The target was a DNA-binding MarR family transcriptional regulator from Eubacteriales.

Target sequence: MRQEEECCLACFVKIDKVYQKLCSQSVSEYGFTPNEIVVMMFLANSEGLKSASEIAQYRNISKGLIARSVDSLSEKGYLTADRDKNDRRLVRLQLTKKSEEIVERIRRCRKEFVEELHREIPEEDLKILHRTASIMNQNVESFLNKSSVKTDDLTG

Starting binder sequence: PKYGRILMKKKRFGFTYILDFNNKLFVYKEGSDKPRIFKLSKKQSQFFIKQMEFLDFLFDDIVEQ

In silico complex, binder last:
């Protein structure tokens, strides 16, 4: 059981590492650090108000490292950082037009990576896996309903 | 239901998952407006985020806008 858990985690770690490497390679002539790429992709895929704290929590990266990447990207013209006049602790981050080509390259890289990851996997097998995961998710919900009382303030 | 600022929102397997910045996970079953609420540790929240991203790779491109 522990070996199976380690195998699943190791597989995900390998997938993430390969993906991050390919993304860096796709924009290598720009000289971005990995954390700069993380910031750009987070902002590209996020809606609403975004801050360095949000990125740091989502990616589990220190606020200091994110702040350095934000400062670097801002100085290079890839994002703007504006302090909210009503809440000076809030800094709003937004990608500029200059970032669009980088984001498009990374998204194209992701699409190609996913296609390669799926190579030689029959589409039927992916459908079966999805159905199995759905059933397991339903079964887990049944266990949570039986043992949970926090979301229901009363029995009826 | 009252959730803080959204850290991640995903719709999968007939459910909507909302993870907020306070590490609360809200799970809405399709057709229901009453979520089940789970308070996660920091480690559990990070694990949940990574599992959802893995599922993005496994089942679909999802990320295109």
């Amino acid at each position: 059981m522990r070996q199976e858990e380690e195998c699943c985690l190791a597989c995900f770690v390998k997938i993430d590492k390969v993906y991050q490497k390919l993304c860096s390679q796709s924009v290598s002539e720009y000289g971005f650090t990995p954390n700069e790429i993380v910031v750009m992709m987070f902002l590209a895929n996020s809606e609403g108000l975004k801050s360095a704290s949000e990125i740091a929590q989502y990616r589990n990266i220190s606020k200091g490292l994110i702040a350095r990447s934000v400062d670097s990207l801002s100085e290079k013209g890839y994002l703007t950082a504006d302090r909210d006049k009503n809440d000076r602790r809030l800094v709003r981050l937004q990608l500029t037009k200059k970032s669009e080509e980088i984001v498009e390259r990374i998204r194209r890289c992701r699409k190609e990576f996913v296609e390669e990851l799926h190579r030689e996997i029959p589409e039927e097998d992916l459908k079966i896996l999805h159905r199995t995961a759905s059933i397991m998710n339903q079964n887990v919900e049944s266990f949570l309903n039986k043992s949970s009382v926090k979301t229901d303030d009363l029995t009826g | 239901p009252k959730y803080g600022r959204i850290l991640m929102k995903k719709k999968r397997f007939g459910f909507t998952y909302i993870l907020d910045f306070n590490n609360k996970l809200f799970v809405y079953k399709e057709g229901s407006d009453k979520p089940r609420i789970f308070k996660l540790s920091k480690k559990q929240s990070q694990f949940f985020i990574k599992q959802m991203e893995f599922l993005d790779f496994l089942f679909d491109d999802i990320v295109e806008q």

All structures and binding effects described here were computed, and none was measured.

## Candidate 1

Swapping Phe21Gln, Lys42Leu and Gln46Tyr into the binder left predicted binding essentially unchanged. Loop residue Phe21 had rested against target Glu54 and Gln57, with a backbone hydrogen bond to the latter, whereas Gln21 only grazed them. In the binder's helix, Leu42 lost a marginal contact with target Asn60, and Tyr46 traded a hydrogen bond to the target's Gln57 backbone for packing against Arg59 and Asn60. These changes may have offset one another. The starting design was retained.

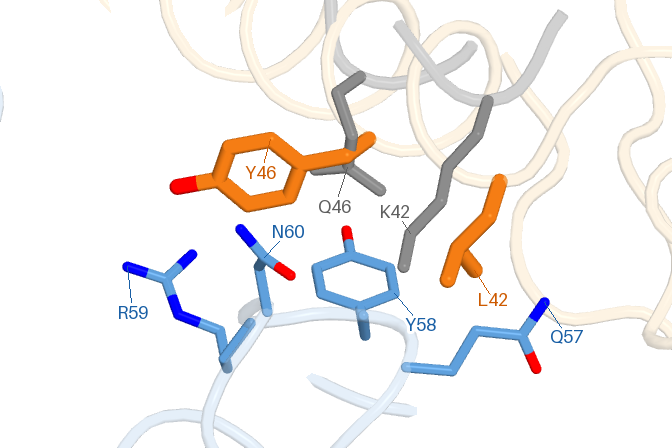
Gln46Tyr and Lys42Leu near target Gln57, Tyr58, Arg59 and Asn60, with old side chains gray, new ones orange and target residues blue. Dashes in these pictures mark polar contacts in a single prediction; the discussion ignores those that don't recur across predictions.

## Candidate 2

Tyr3Pro, in a binder loop, made no appreciable difference to predicted binding and was not kept. Neither residue engaged the target steadily, although the binder shifted and lost contacts with target Phe12 and Leu144.

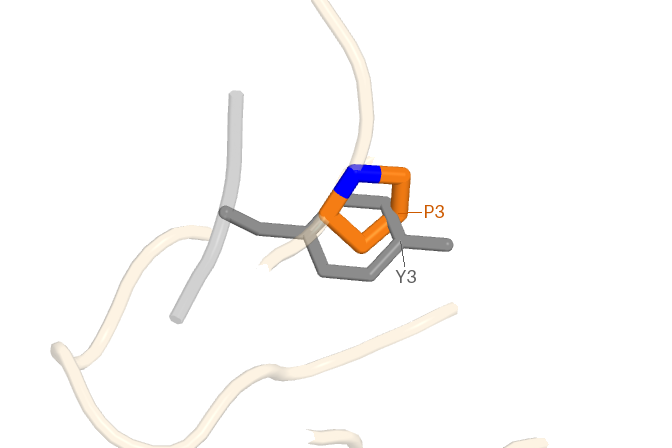
Tyr3Pro, with no target residue near enough to be drawn.

## Candidate 3

The loop swap Asp61Ile reduced predicted binding relative to the starting design. Asp61 had no stable target contact, yet the variant could not be placed reliably on the target, so the contacts did not explain the loss.

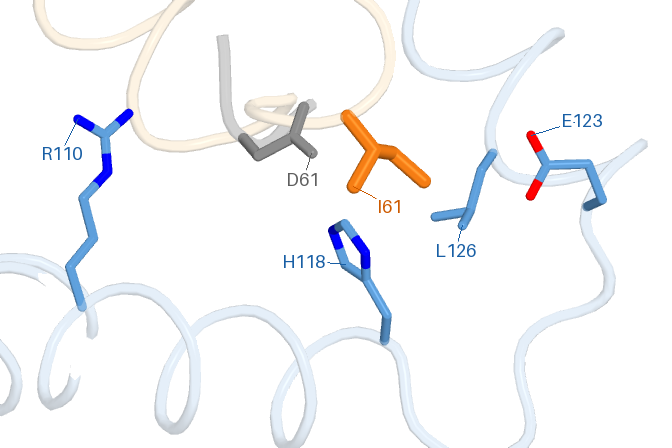
Asp61Ile with target Arg110, His118, Glu123 and Leu126.

## Candidate 4

Together, Met8Glu, Arg36Ala and Phe59Ile caused a large predicted loss. On the binder's strands, Met8 had touched target Tyr58, while Arg36 had formed a salt bridge to target Glu141 and hydrogen bonds to Asn145 and the Leu144 backbone. The binder's helical Phe59 had lain against target Leu129 and His130. Alanine cannot supply arginine's polar interactions, but no dependable complex emerged and no single swap could be blamed.

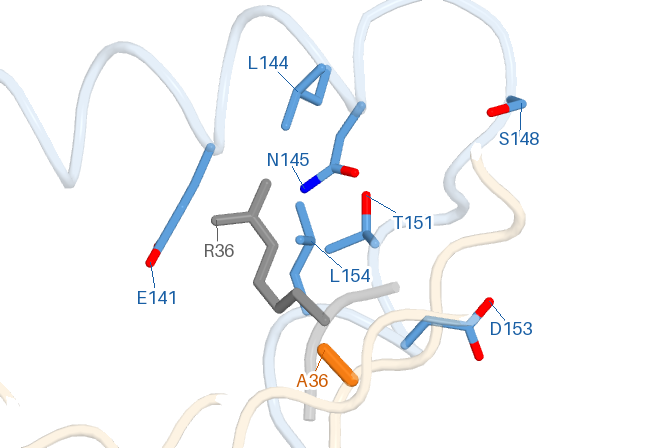
Arg36Ala with nearby target residues, including Glu141, Leu144 and Asn145.

## Candidate 5

With the loop swaps Phe21Met and Ser41Thr, the binder was predicted to bind far better and became the best design so far. Met21 preserved the contacts with target Glu54 and Gln57, including the backbone hydrogen bond, and also reached Ser53. Binder Leu7 gained contact with target Glu54, while binder Phe38 left target Leu144. Flexible methionine may have fitted this helical surface better than a rigid ring. Position 41 made no steady contact in either form, but its contribution was not tested separately.

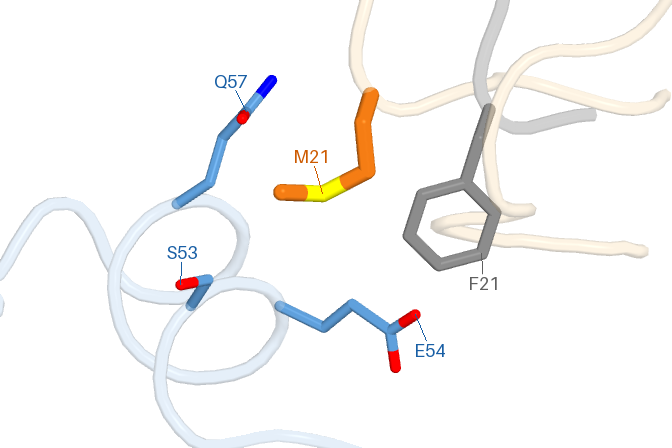
Phe21Met beside target Ser53, Glu54 and Gln57.

## Candidate 6

The helix swaps Ile49Met, Phe54Pro and Phe59Asp greatly underperformed the best design so far in silico, leaving the binding mode uncertain. Binder Ile49 had contacted target Tyr58, Phe54 had covered target Phe12 and Ile15, and Phe59 had met target Leu129 and His130. Proline tends to disrupt helices, and aspartate is costly to bury against leucine, so either could have undermined this largely hydrophobic face.

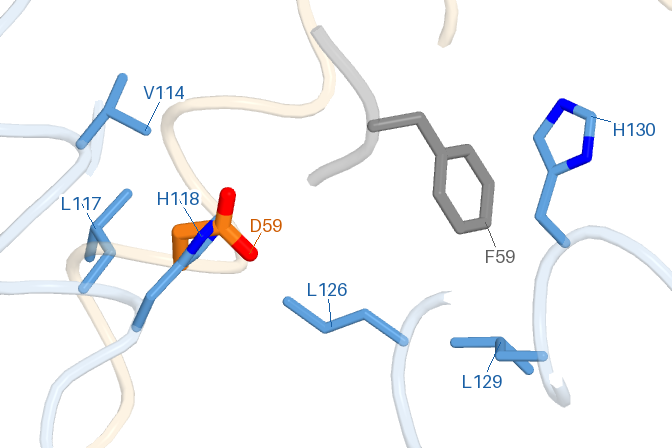
Phe59Asp, overlaid on the earlier design's pose, near target Leu126, Leu129 and His130.

## Candidate 7

Predicted binding fell sharply with Met21Gln, Phe59Trp and Asp61Glu, and no trustworthy placement was found. Polar glutamine may have replaced methionine poorly against target Ser53, Glu54 and Gln57, although it had been tolerated in place of phenylalanine in candidate 1. Tryptophan may have been too bulky beside target Leu129 and His130. Binder Asp61 had no steady contact to lose, and the individual effects remained unresolved.

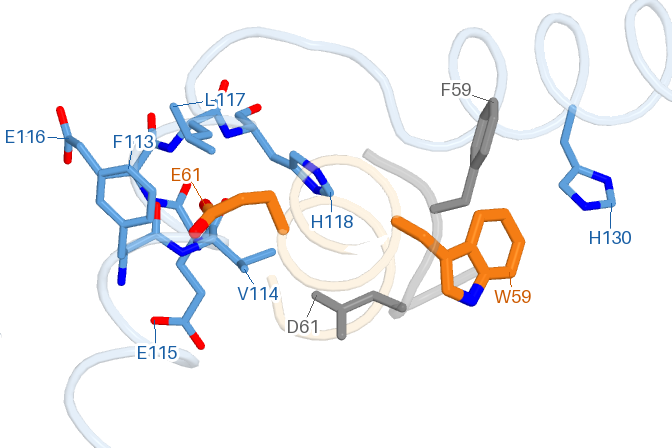
Phe59Trp and Asp61Glu, overlaid on the earlier design's pose, near target Val114, Leu117, His118 and His130.

## Candidate 8

Combining Leu7Ile, Glu53Phe and Asp60Gly produced a large predicted loss, with no reliable bound arrangement. The binder's strand residue Leu7 had nestled against target Glu54, Gln57 and Tyr58. Its Glu53 had hydrogen-bonded to target Tyr58 and paired with Arg59, while its Asp60 had formed a salt bridge to target Arg110. Phenylalanine and glycine cannot reproduce those polar interactions, which may have contributed, as may isoleucine's different branching.

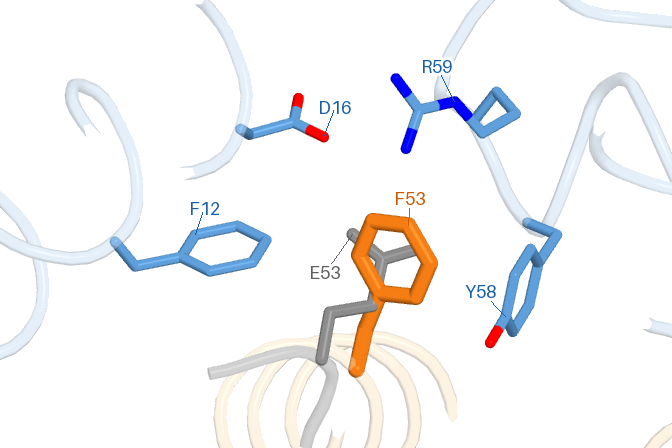
Glu53Phe among target Phe12, Asp16, Tyr58 and Arg59.

## Candidate 9

Lys24Glu, Asp60Ala and Val63Pro improved predicted binding, and all were carried forward. Binder loop position 60 exchanged its salt bridge with target Arg110 for nonpolar contact with Val114, suggesting that the bridge was dispensable. Strand position 24 and loop position 63 had no persistent target contacts before or after. They could have acted through overall charge or loop shape, so the gain could not be assigned to alanine alone.

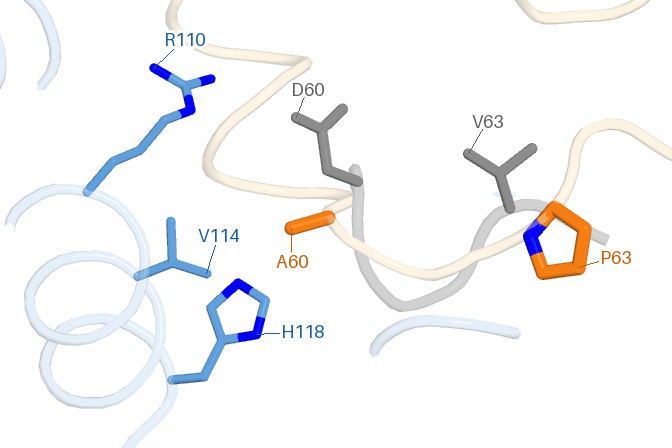
Asp60Ala and Val63Pro near target Arg110, Val114 and His118.

## Candidate 10

The single swap Asp61Gly gave a predicted gain and was kept. Position 61 still made no steady target contact, but binder Glu64 acquired a hydrogen bond to target His130. Glycine allows backbone angles that other residues disfavor and may have let the loop settle against the target. That reading also fitted the loss with the more restrictive isoleucine and did not conflict with the glutamate-containing variant.

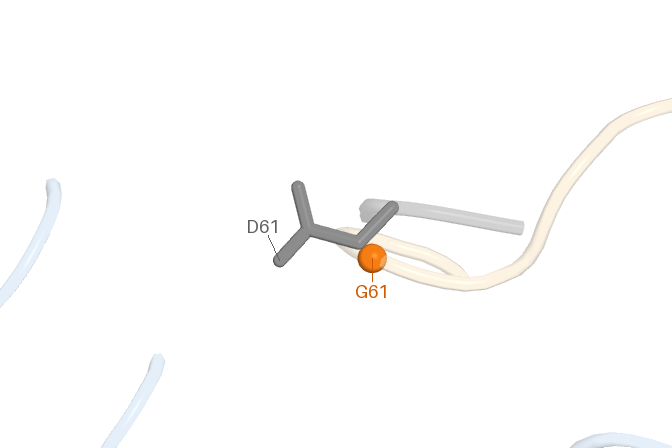
Asp61Gly, with no target residue within drawing range.

## Candidate 11

A variant carrying Met21Leu, Glu53Asp and Glu64Asp was predicted to bind worse than the best design so far. Leu21 kept its contact with target Glu54 and the backbone hydrogen bond to Gln57, but no longer packed against Ser53 or Gln57. Binder Asp53 held on to target Tyr58 but lost the Arg59 salt bridge, and binder Asp64 merely brushed target His130. Binder Arg5 also lost interactions with target Ser51 and Glu54. Each swap shortened a side chain's reach, a plausible shared cause.

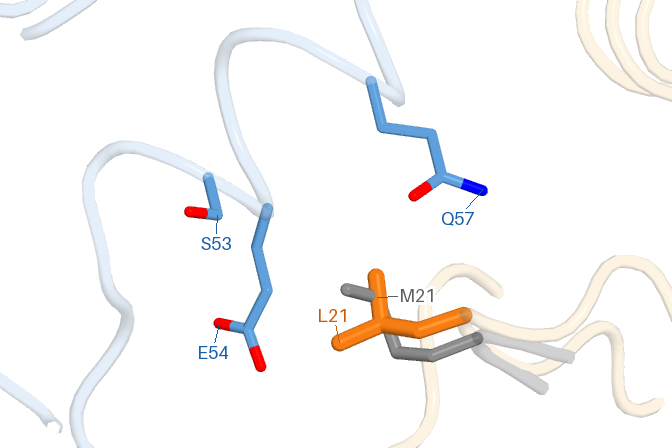
Met21Leu beside target Ser53, Glu54 and Gln57.

## Candidate 12

Leu58Asn, near the end of the binder's helix, strongly reduced predicted binding. Leu58 had leaned on target Leu129 and made a backbone hydrogen bond to His118. The variant could not be positioned with confidence, possibly because a polar amide suited this hydrophobic site poorly.

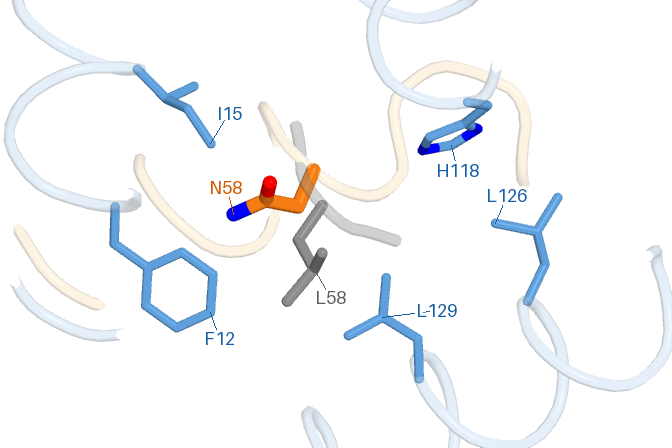
Leu58Asn among target Phe12, Ile15, His118, Leu126 and Leu129.

## Candidate 13

The binder with Arg12Ser and Phe13His underperformed in silico. Its loop residue Phe13 had stretched along target His130, Ala133, Ser134 and Asn137. His13 hydrogen-bonded to target Ser134 and reached Arg131 but left Ala133 and Asn137, while binder Ser12 added only a faint touch on Ser134. The binder shifted, forming new contacts elsewhere but pulling its Phe15 off target Asn137 and Glu141. The added hydrogen bonds apparently did not repay the lost packing.

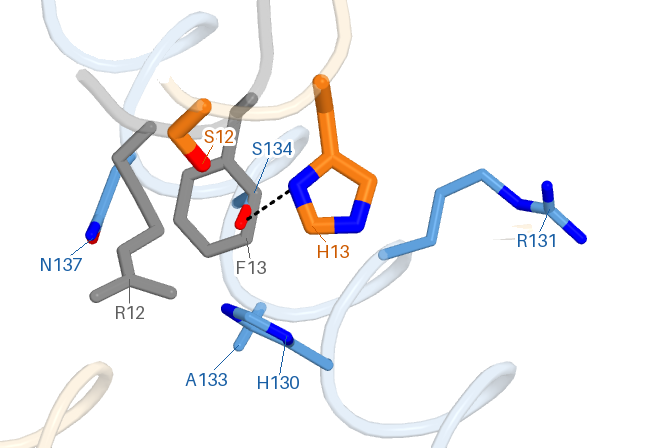
Phe13His and Arg12Ser near target His130, Arg131, Ala133, Ser134 and Asn137.

## Candidate 14

The loop swap Ile62Trp led to a large predicted loss. Ile62 had sat against target Leu126, Lys127 and His130, whereas tryptophan contacted Glu123 in place of His130. The hydrogen bond from binder Glu64 to target His130 also disappeared, although binder Ile6 gained a backbone hydrogen bond to target Lys50. The larger ring may have pushed the loop away from His130.

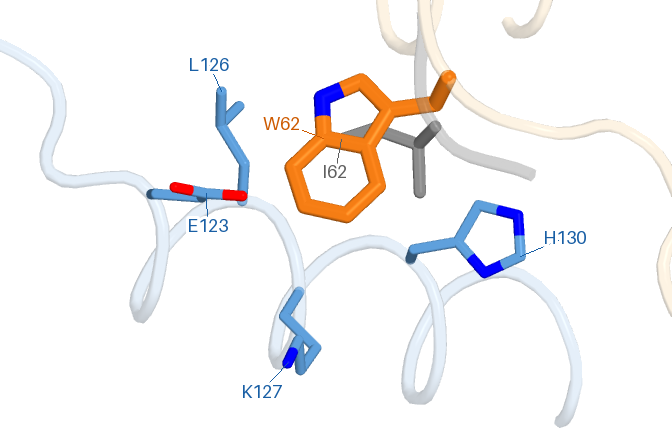
Ile62Trp beside target Glu123, Leu126, Lys127 and His130.

## Candidate 15

With Phe13Tyr alone, the binder was predicted to bind far worse. Like histidine, tyrosine kept target His130 and Ser134 and reached Arg131, but lost Ala133 and Asn137. The binder again shifted and, despite some new contacts, its Leu7 left target Glu54 and its Phe15 left target Asn137. Both variants suggested that a polar group on the ring was poorly accommodated near target Ala133.

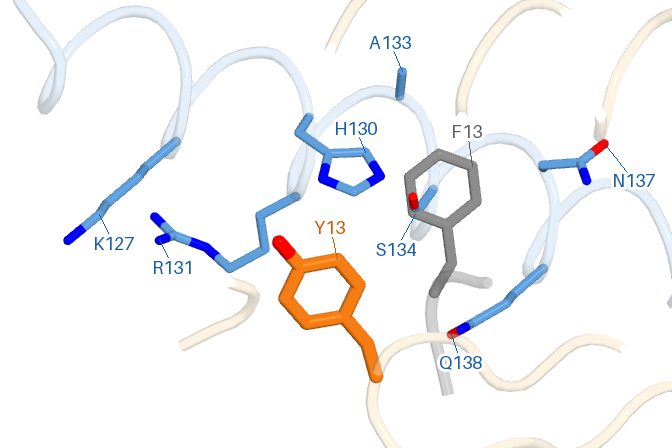
Phe13Tyr with target residues including His130, Arg131, Ala133, Ser134 and Asn137.

## Candidate 16

Leu58Val reduced predicted binding. The backbone hydrogen bond to target His118 survived, but contact with Leu129 did not. Valine is shorter than leucine and less favorable in helices. Together with the larger loss for asparagine, this suggested that the position needed both nonpolar character and reach.

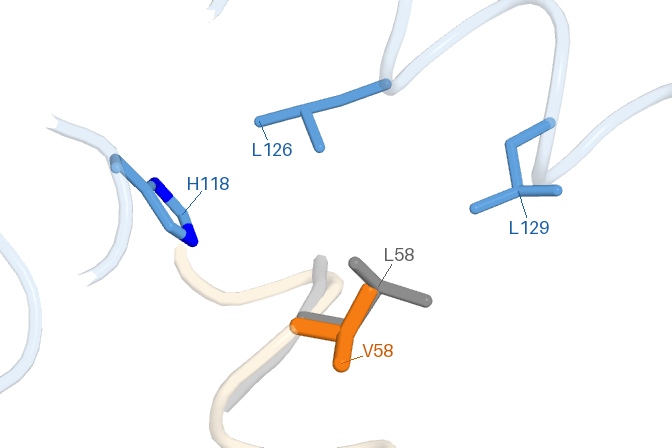
Leu58Val near target His118, Leu126 and Leu129.

## Final design and target preferences

Candidate 10 was the best overall and was predicted to bind far better than the starting design. It carried Phe21Met, Lys24Glu, Ser41Thr, Asp60Ala, Asp61Gly and Val63Pro.

Final binder sequence: PKYGRILMKKKRFGFTYILDMNNELFVYKEGSDKPRIFKLTKKQSQFFIKQMEFLDFLFAGIPEQ

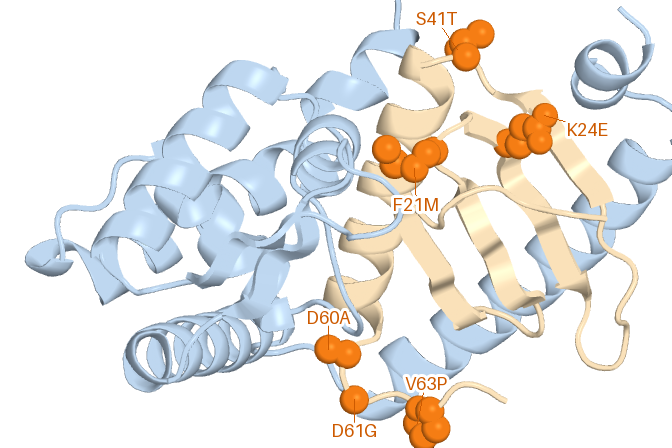
The final complex, with the target pale blue, the binder pale orange and side chains that differ from the start as orange spheres.

The predictions favored a hydrophobic helical face on the binder: Phe54 against target Phe12 and Ile15, Phe57 among target Ile15, Tyr19, Phe113 and Leu117, and Leu58 and Phe59 against target Leu129. Of these, only Leu58 was tested alone. In the binder's loops, they favored phenylalanine at 13, isoleucine over tryptophan at 62 and glycine at 61. Methionine at 21 and alanine at 60 were supported only in combination with other swaps.

Long polar side chains completed the modelled interface, with binder Arg5, Arg36, Glu53 and Glu64 meeting target Glu54, Glu141, Arg59 and His130, respectively, though none was isolated. The predictions disfavored polar rings at binder position 13, shorter or polar residues at 58, isoleucine at 61 and added bulk at 62. Less directly, they argued against proline within the helix, replacing Phe59, and shortening the charged side chains at 36 and 53.